Client: How does this nanobody sit on its target, the dynein light chain of Emiliania huxleyi?

Target: MDDDEGVAFEGETIKPLVERIVQKEIAPDYLWNAKSSDLQSVVIENILKELAAENENAAREGKRPFKFVVLCELQQNVGAGLANACTCHWDSSTDGHCVFKYETEHVQALVTVYGVQN

Starting nanobody: EVQLQASGGGLVQPGGSLRLSCAASGIISDSFAMSWYRQAPGKQREVVATIITADLTNYQDSVEGRFTISRDMAKNTVYLQMNSLKPEDTAVYFCNALNRDNLGRRYWGQGTQVTVSS

Computed backbone of the complex, before any changes:
Amino acid sequence: MDDDEGVAFEGETIKPLVERIVQKEIAPDYLWNAKSSDLQSVVIENILKELAAENENAAREGKRPFKFVVLCELQQNVGAGLANACTCHWDSSTDGHCVFKYETEHVQALVTVYGVQN
Amino acid sequence: EVQLQASGGGLVQPGGSLRLSCAASGIISDSFAMSWYRQAPGKQREVVATIITADLTNYQDSVEGRFTISRDMAKNTVYLQMNSLKPEDTAVYFCNALNRDNLGRRYWGQGTQVTVSS
């Protein structure tokens, strides 16, 4: 019979968590500047904190934890083009990612969470 | 309902200092982003400084290093310390509150005039 259904990356669970944190932390009035790294760090750290909680929940259900990578790209919203691509050599049956794009008058943010099964 | 009262404007010589205050009536929680805007005659209103937390602040490049936004949660008040004032800082200054947990509703204070001239 089927295994524990929680072993694959659950993008539908992770994406709302990312959306909430990004929308709360990247205020609409926040201007892009060369010192935006503090904002990126807050976003990444808060996401990683929630992902750690998800791993603890998974462990209580007997599921294997994920290793996570969080990427936060922040650019000025001035109409410049950006092309970004990623491909992964991994186990597609368990590993995955989700992407959330957020835009204000001043900045564009692209936040990606990669999850790799231990 | 939140109402904001800005004060502390005035006439000052170049190189001088002023401290603007924005007192809020009603509860301003830590989920509020607080900002100062300014509008010079014939120009569009522009964001000058934003505070999300004591450690997450953001400034327009032209005021960075000279202006400091801060917040006293106990007094429900936001401040803008303006040092090394220049004639180009002359404008009407407005404070703004945005509750990011409640669908982004904004509250504006009345403006206070800052004039920097010899």
């Amino acid at each position: 019979m089927d295994d524990d259904e929680g072993v694959a990356f659950e993008g539908e669970t992770i994406k709302p968590l990312v959306e909430r944190i990004v929308q709360k932390e990247i205020a609409p009035d926040y201007l892009w500047n060369a010192k935006s790294s503090d904002l990126q760090s807050v976003v990444i750290e808060n996401i990683l904190k929630e992902l750690a909680a998800e791993n603890e929940n998974a462990a209580r259900e007997g599921k294997r934890p994920f290793k996570f990578v969080v990427l936060c790209e922040l650019q000025q919203n001035v109409g410049a083009g950006l092309a970004n691509a990623c491909t992964c050599h991994w186990d597609s049956s368990t590993d995955g990612h989700c992407v959330f794009k957020y835009e204000t008058e001043h900045v564009q943010a692209l936040v990606t969470v990669y999850g790799v099964q231990n | 309902e939140v109402q904001l009262q800005a004060s502390g404007g005035g006439l000052v010589q170049p190189g001088g200092s002023l401290r603007l205050s924005c007192a809020a009536s009603g509860i301003i929680s830590d989920s509020f982003a607080m900002s100062w805007y300014r509008q010079a005659p014939g120009k569009q209103r522009e964001v000058v400084a934003t505070i999300i937390t004591a450690d997450l602040t953001n400034y327009q490049d032209s005021v960075e290093g000279r202006f400091t936004i801060s917040r006293d949660m106990a007094k429900n008040t936001v401040y803008l310390q303006m040092n090394s004032l220049k004639p180009e800082d002359t404008a009407v200054y407005f404070c703004n509150a945005l509750n990011r947990d409640n669908l982004g509703r904004r509250y504006w204070g009345q403006g206070t005039q800052v004039t920097v001239s010899s």

Consultant: All structures and binding effects here are computed, and none is measured. With each chain numbered sequentially, the nanobody's Ser35, Tyr37 and Arg106 surround Asp29 in a target loop. Its CDR2 lies against target Ala27, Tyr30, Leu31, Asp38 and Leu39, while CDR3 reaches Lys24 and Pro28.

Client: After Ser35 to Pro and Arg106 to Thr, how well does it bind?

Consultant: Probably far less well. Ser35 in CDR1 hydrogen-bonds to target Asp29, and Arg106 in CDR3 forms a salt bridge with it. The mutant has no reliable pose, perhaps because that carboxylate loses two partners.

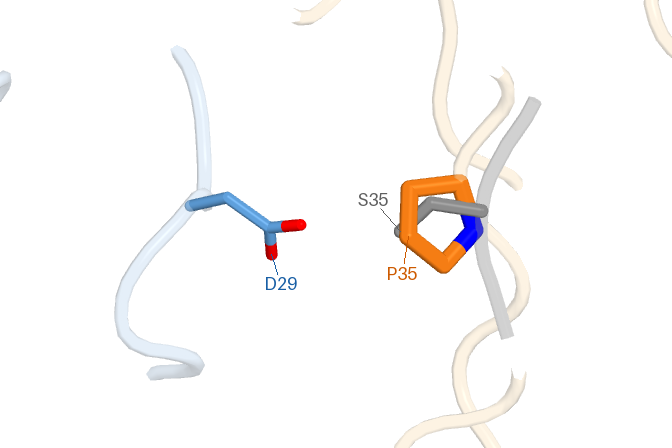
Ser35 to Pro beside target Asp29, with the old side chain gray, the new orange and the target blue. Each close-up shows one of several predicted models, with close polar atoms joined by dashes; the discussion ignores those that don't recur across predictions.

Client: Should I prioritize Asp101 to Tyr with Arg106 to Tyr?

Consultant: No, predicted binding falls sharply. These CDR3 residues form salt bridges with target Lys24 and Asp29, respectively. Neutral tyrosines can replace neither, which may explain why no convincing complex emerges.

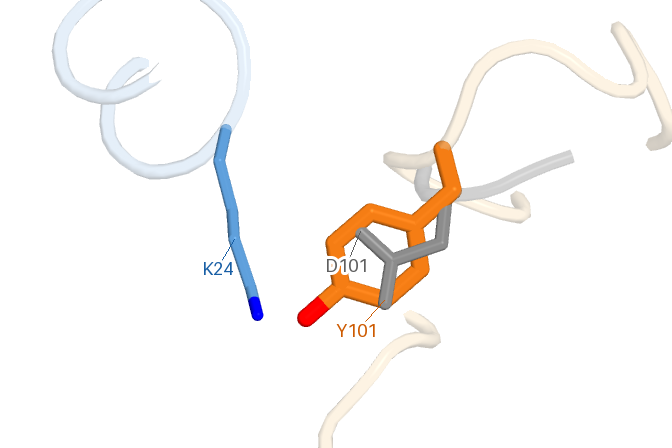
Asp101 to Tyr, overlaid on the parent's pose, near target Lys24.

Client: Is Asn58 to Ser with Leu98 to Phe worse than the parent sequence?

Consultant: No, it is predicted to be far better, and becomes the parent sequence. Ser58 in CDR2 keeps asparagine's packing on target Tyr30 and Leu31 and its bond to the Leu31 backbone. Phe98 in CDR3 still rests on Pro28. Nanobody Ser35 and Thr50 now pack against Asp29, and Thr50 bonds to its backbone, though Glu64 loses a salt bridge to target Lys35. The loop may seat more closely, but neither mutation can be credited alone.

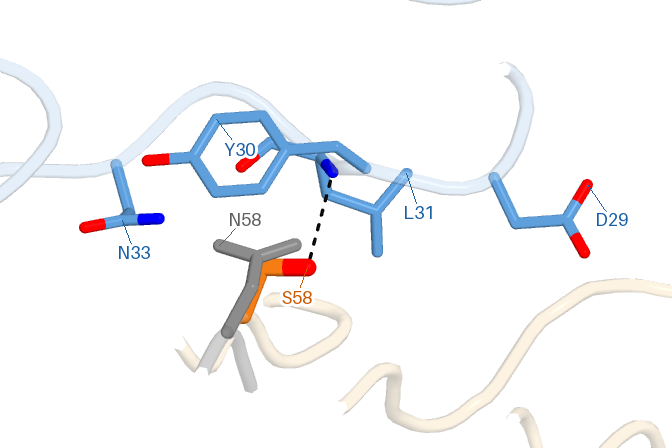
Asn58 to Ser among target Asp29, Tyr30, Leu31 and Asn33.

Client: Is Ser35 to Asp with Asn96 to Arg harmful or helpful?

Consultant: Very harmful in the prediction, leaving no dependable pose. Ser35 bonds to target Asp29, and Asn96 in CDR3 grazes it. Aspartate probably repels that carboxylate, and arginine may crowd it.

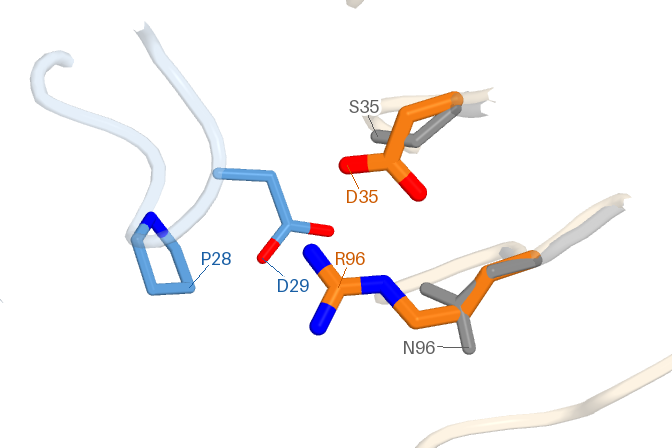
Ser35 to Asp and Asn96 to Arg, overlaid on the parent's pose, near target Pro28 and Asp29.

Client: How's binding affected by Thr50 to Val and Ser58 to Arg?

Consultant: Very negatively, by prediction. These CDR2 residues bond to the target backbone at Asp29 and Leu31. Valine lacks threonine's hydroxyl and arginine is much longer than serine, so either could explain the uncertain placement.

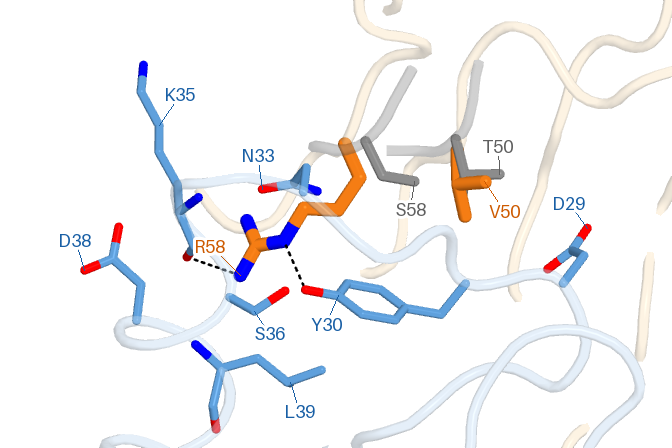
Thr50 to Val and Ser58 to Arg near target Asp29, Tyr30 and Asn33.

Client: How well does it bind after Thr57 to Val and Ser58 to Arg?

Consultant: Probably much less well, with no settled pose. Thr57 in CDR2 only brushes target Tyr30 and Asn33, so I suspect arginine, which replaces a closely packed serine, though it is never tried alone.

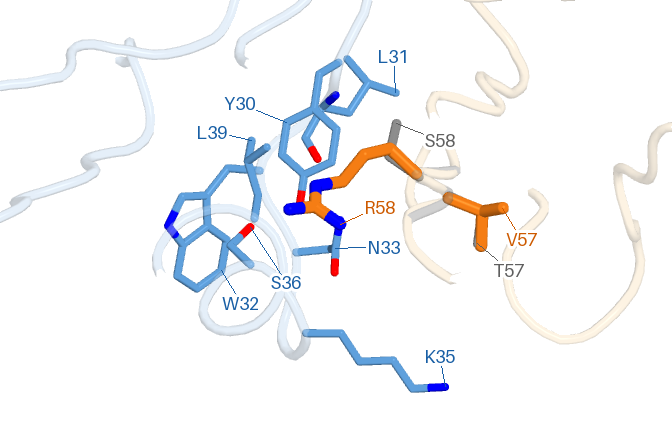
Thr57 to Val and Ser58 to Arg, overlaid on the parent's pose, near target Tyr30, Leu31 and Asn33.

Client: Should I prioritize Thr50 to Asn with Thr57 to Leu?

Consultant: No particular reason; predicted binding is about the same, so the parent sequence stays. Asn50 loses the bond to target Asp29 but packs against it and Tyr30. Leu57 gains a backbone hydrogen bond to Asn33, possibly compensating.

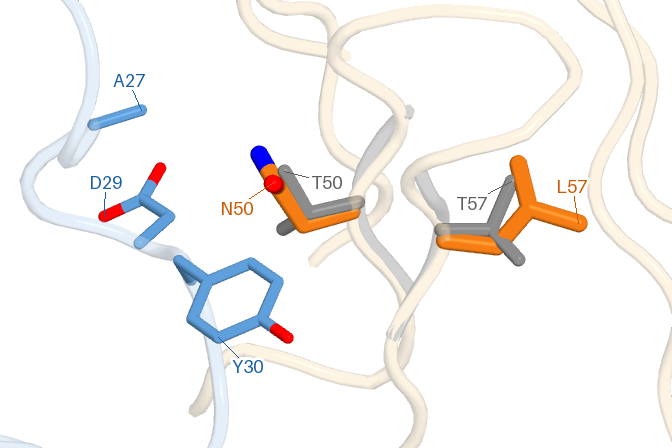
Thr50 to Asn and Thr57 to Leu near target Ala27, Asp29 and Tyr30.

Client: Is the mutant with Thr57 to Asp, Asn96 to Tyr and Arg100 to Leu a worse binder?

Consultant: Yes, it is predicted to be far worse, with no credible pose. The first two positions hardly meet the target, but Arg100 in CDR3 bonds to the Lys24 backbone and pairs with Glu25. Leucine's side chain can do neither, which may contribute.

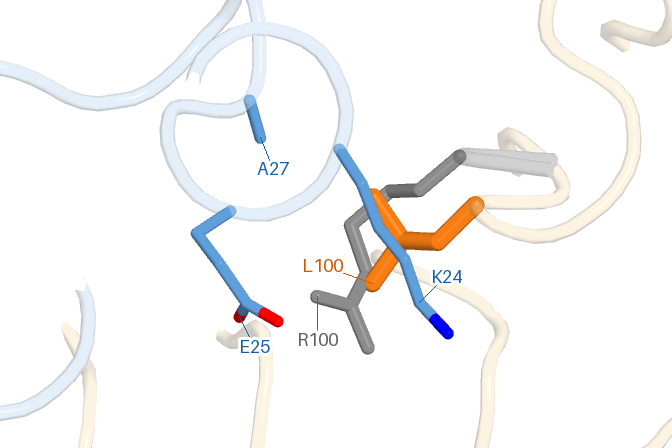
Arg100 to Leu, overlaid on the parent's pose, near target Lys24, Glu25 and Ala27.

Client: Do Leu56 to Phe, Ser58 to Ala and Arg106 to Lys harm or help?

Consultant: They are expected to do great harm, and the placement becomes uncertain. Leu56 in CDR2 fits against target Asp38 and Leu39, where a ring may be awkward. Alanine drops the hydroxyl near Leu31, and lysine may hold Asp29 less well than arginine.

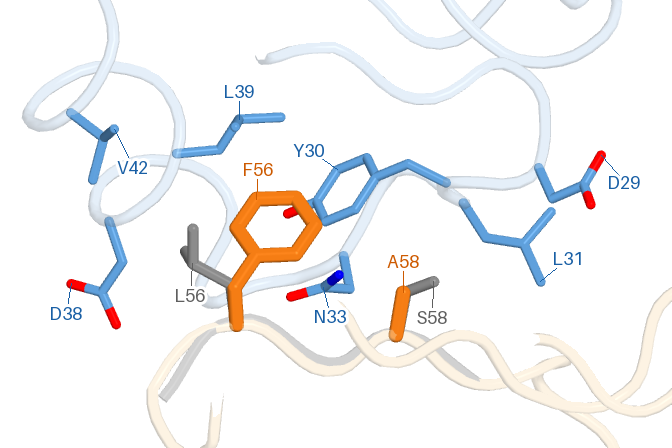
Leu56 to Phe and Ser58 to Ala, overlaid on the parent's pose, near target Leu31, Asp38 and Leu39.

Client: What happens to binding with Thr50 to Asp, Asn96 to Asp and Arg100 to Ser?

Consultant: It is predicted to drop steeply, with no trustworthy pose. Two acids replace neutral neighbors of target Asp29, probably repelling it, while serine gives up arginine's reach to Lys24 and Glu25.

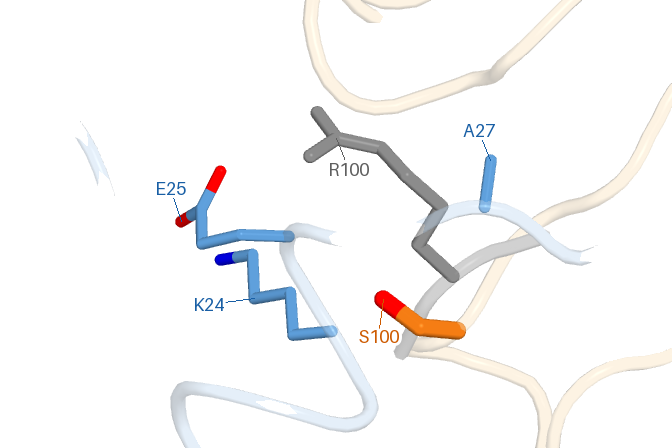
Arg100 to Ser, overlaid on the parent's pose, near target Lys24, Glu25 and Ala27.

Client: After nanobody Ser29 to Phe, Ile52 to Leu and Phe98 to Leu, how well does it bind?

Consultant: Probably better, and this becomes the parent sequence. In CDR2, Ile52 touches only target Ala27, whereas Leu52 also reaches Tyr30 and Leu39, plausibly filling a hydrophobic patch. Leu98 still covers Pro28, and CDR1 position 29 has no steady contact either way. Nanobody Ala54 gains Val42, and Arg100 trades its Glu25 salt bridge for Ala27 packing and a bond to the Gln23 backbone.

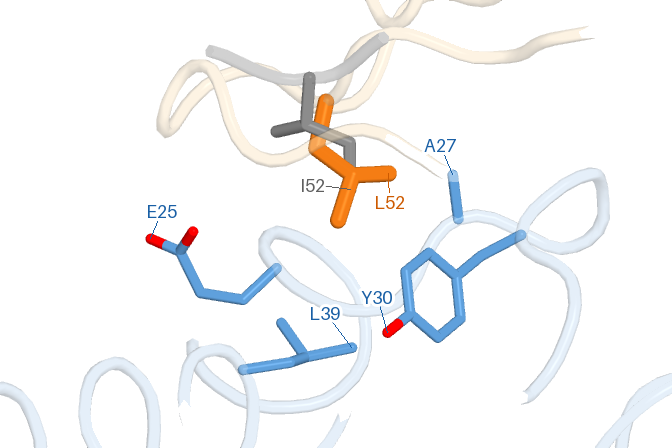
Ile52 to Leu among target Glu25, Ala27, Tyr30 and Leu39.

Client: Should I prioritize Thr50 to Ser with Tyr59 to Trp?

Consultant: No, predicted binding falls. Ser50 keeps threonine's contacts with target Asp29. Tyr59 in CDR2 skims Leu31, whereas tryptophan packs against Asn33, and nanobody Leu56 gains Val42. These contacts don't explain the decline.

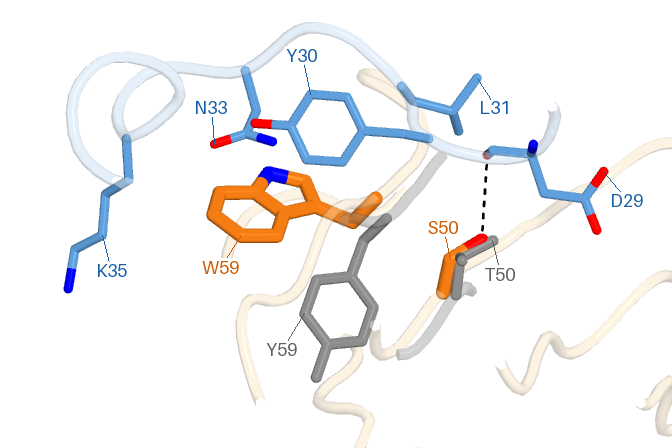
Thr50 to Ser and Tyr59 to Trp near target Asp29, Leu31 and Asn33.

Client: Is Thr50 to Lys with Asp101 to Gln worse than the parent sequence?

Consultant: Yes, much worse in the prediction, which finds no clear pose. Lysine could attract target Asp29 but may be too long for threonine's place, and glutamine forfeits the salt bridge to Lys24.

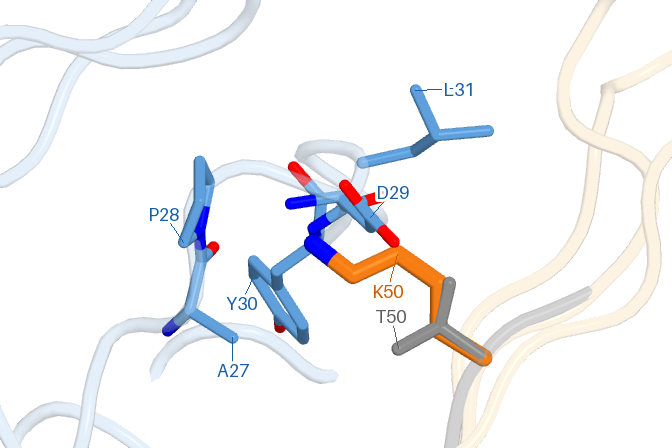
Thr50 to Lys, overlaid on the parent's pose, near target Pro28, Asp29 and Tyr30.

Client: Is Thr50 to Arg with Ser58 to Val helpful or harmful?

Consultant: Predicted to be very harmful, without a reliable complex. Both hydroxyls facing the target backbone at Asp29 and Leu31 disappear, and the added bulk may push that loop away.

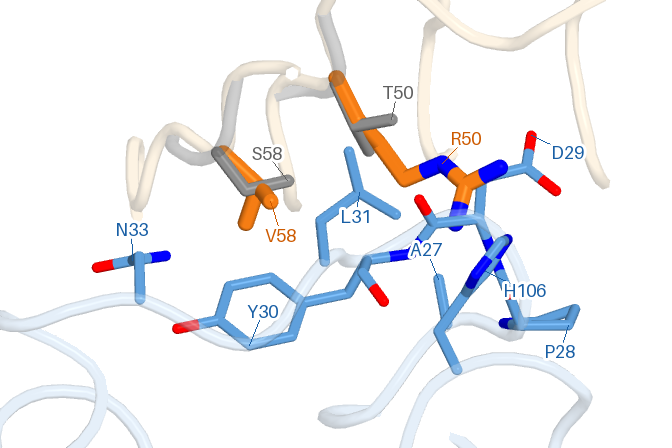
Thr50 to Arg and Ser58 to Val, overlaid on the parent's pose, near target Asp29, Tyr30 and Leu31.

Client: How's binding affected by Ser58 to Asn and Arg106 to Val?

Consultant: Very negatively, according to the prediction, and the pose is unresolved. Asn58 bonds to target Leu31 in the starting design, so losing the Asp29 salt bridge seems the likelier cause, though giving up serine may also cost something.

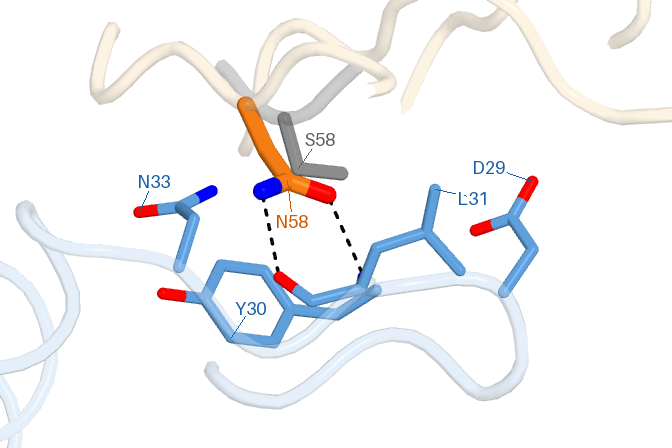
Ser58 to Asn near target Asp29, Tyr30, Leu31 and Asn33.

Client: After Asp55 to Gly and Tyr59 to His, how well does it bind?

Consultant: Probably better, making this the parent sequence. CDR2 position 55 has no steady contact before or after, histidine skims target Leu31 as tyrosine does, and nanobody Ala54 loses Val42. The contacts leave the gain unexplained; glycine might ease the CDR2 turn.

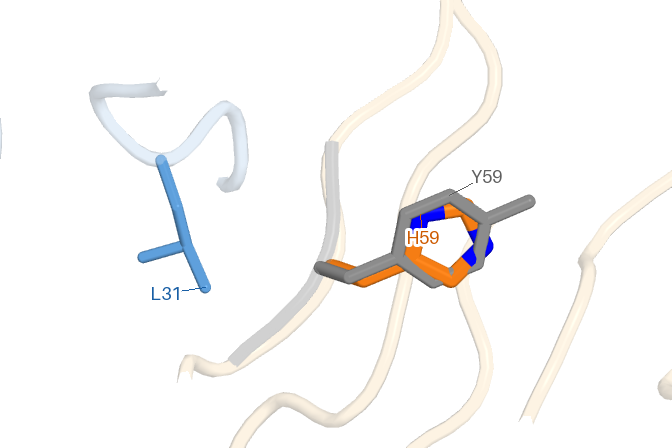
Tyr59 to His beside target Leu31.

Client: Should I prioritize Asn96 to Asp with Leu103 to Val?

Consultant: No, predicted binding falls a long way. Asp96 puts a like charge beside target Asp29, and nanobody Ser35 stops packing there. In CDR3, the shorter Val103 loses leucine's contact with Gln23. Both changes plausibly hurt.

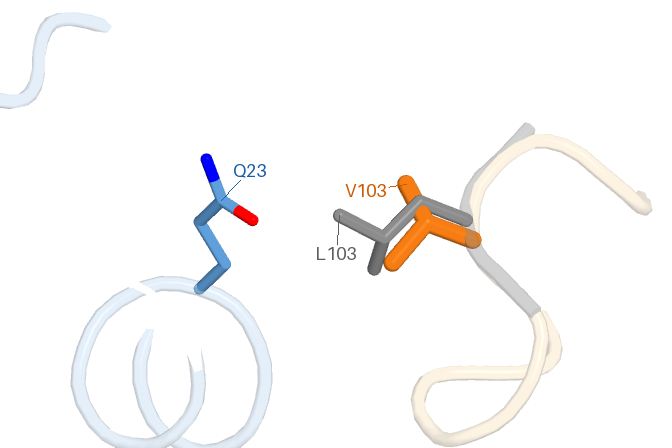
Leu103 to Val near target Gln23.

Client: Which design comes out best?

Consultant: The one carrying Ser29 to Phe, Ile52 to Leu, Asp55 to Gly, Asn58 to Ser and Tyr59 to His. It is predicted to bind far better than the start, with a confidently modelled interface.

Final nanobody: EVQLQASGGGLVQPGGSLRLSCAASGIIFDSFAMSWYRQAPGKQREVVATILTAGLTSHQDSVEGRFTISRDMAKNTVYLQMNSLKPEDTAVYFCNALNRDNLGRRYWGQGTQVTVSS

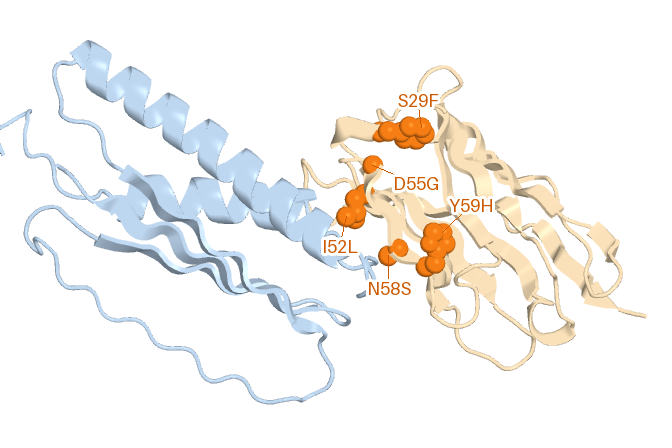
The final complex, with the target pale blue, the nanobody pale orange and changed side chains as orange spheres.

Client: So what does this target want?

Consultant: The predictions favor surrounding target Asp29 with hydrogen-bond donors and a positive charge: nanobody Ser35, Tyr37 and Arg106. Small polar side chains, Thr50 and Ser58, suit the loop's backbone. Leucines at 52, 56 and 98 cover target Ala27, Tyr30, Leu39 and Pro28, with Val47 on Leu31. Nanobody Arg100, Asp101 and Leu103 hold the helix end at Gln23 and Lys24.

They disfavor acids near Asp29, long charged side chains at nanobody 50 or 58, and replacing the charged CDR3 residues. Since every mutant combines mutations, these single-position lessons remain inferences.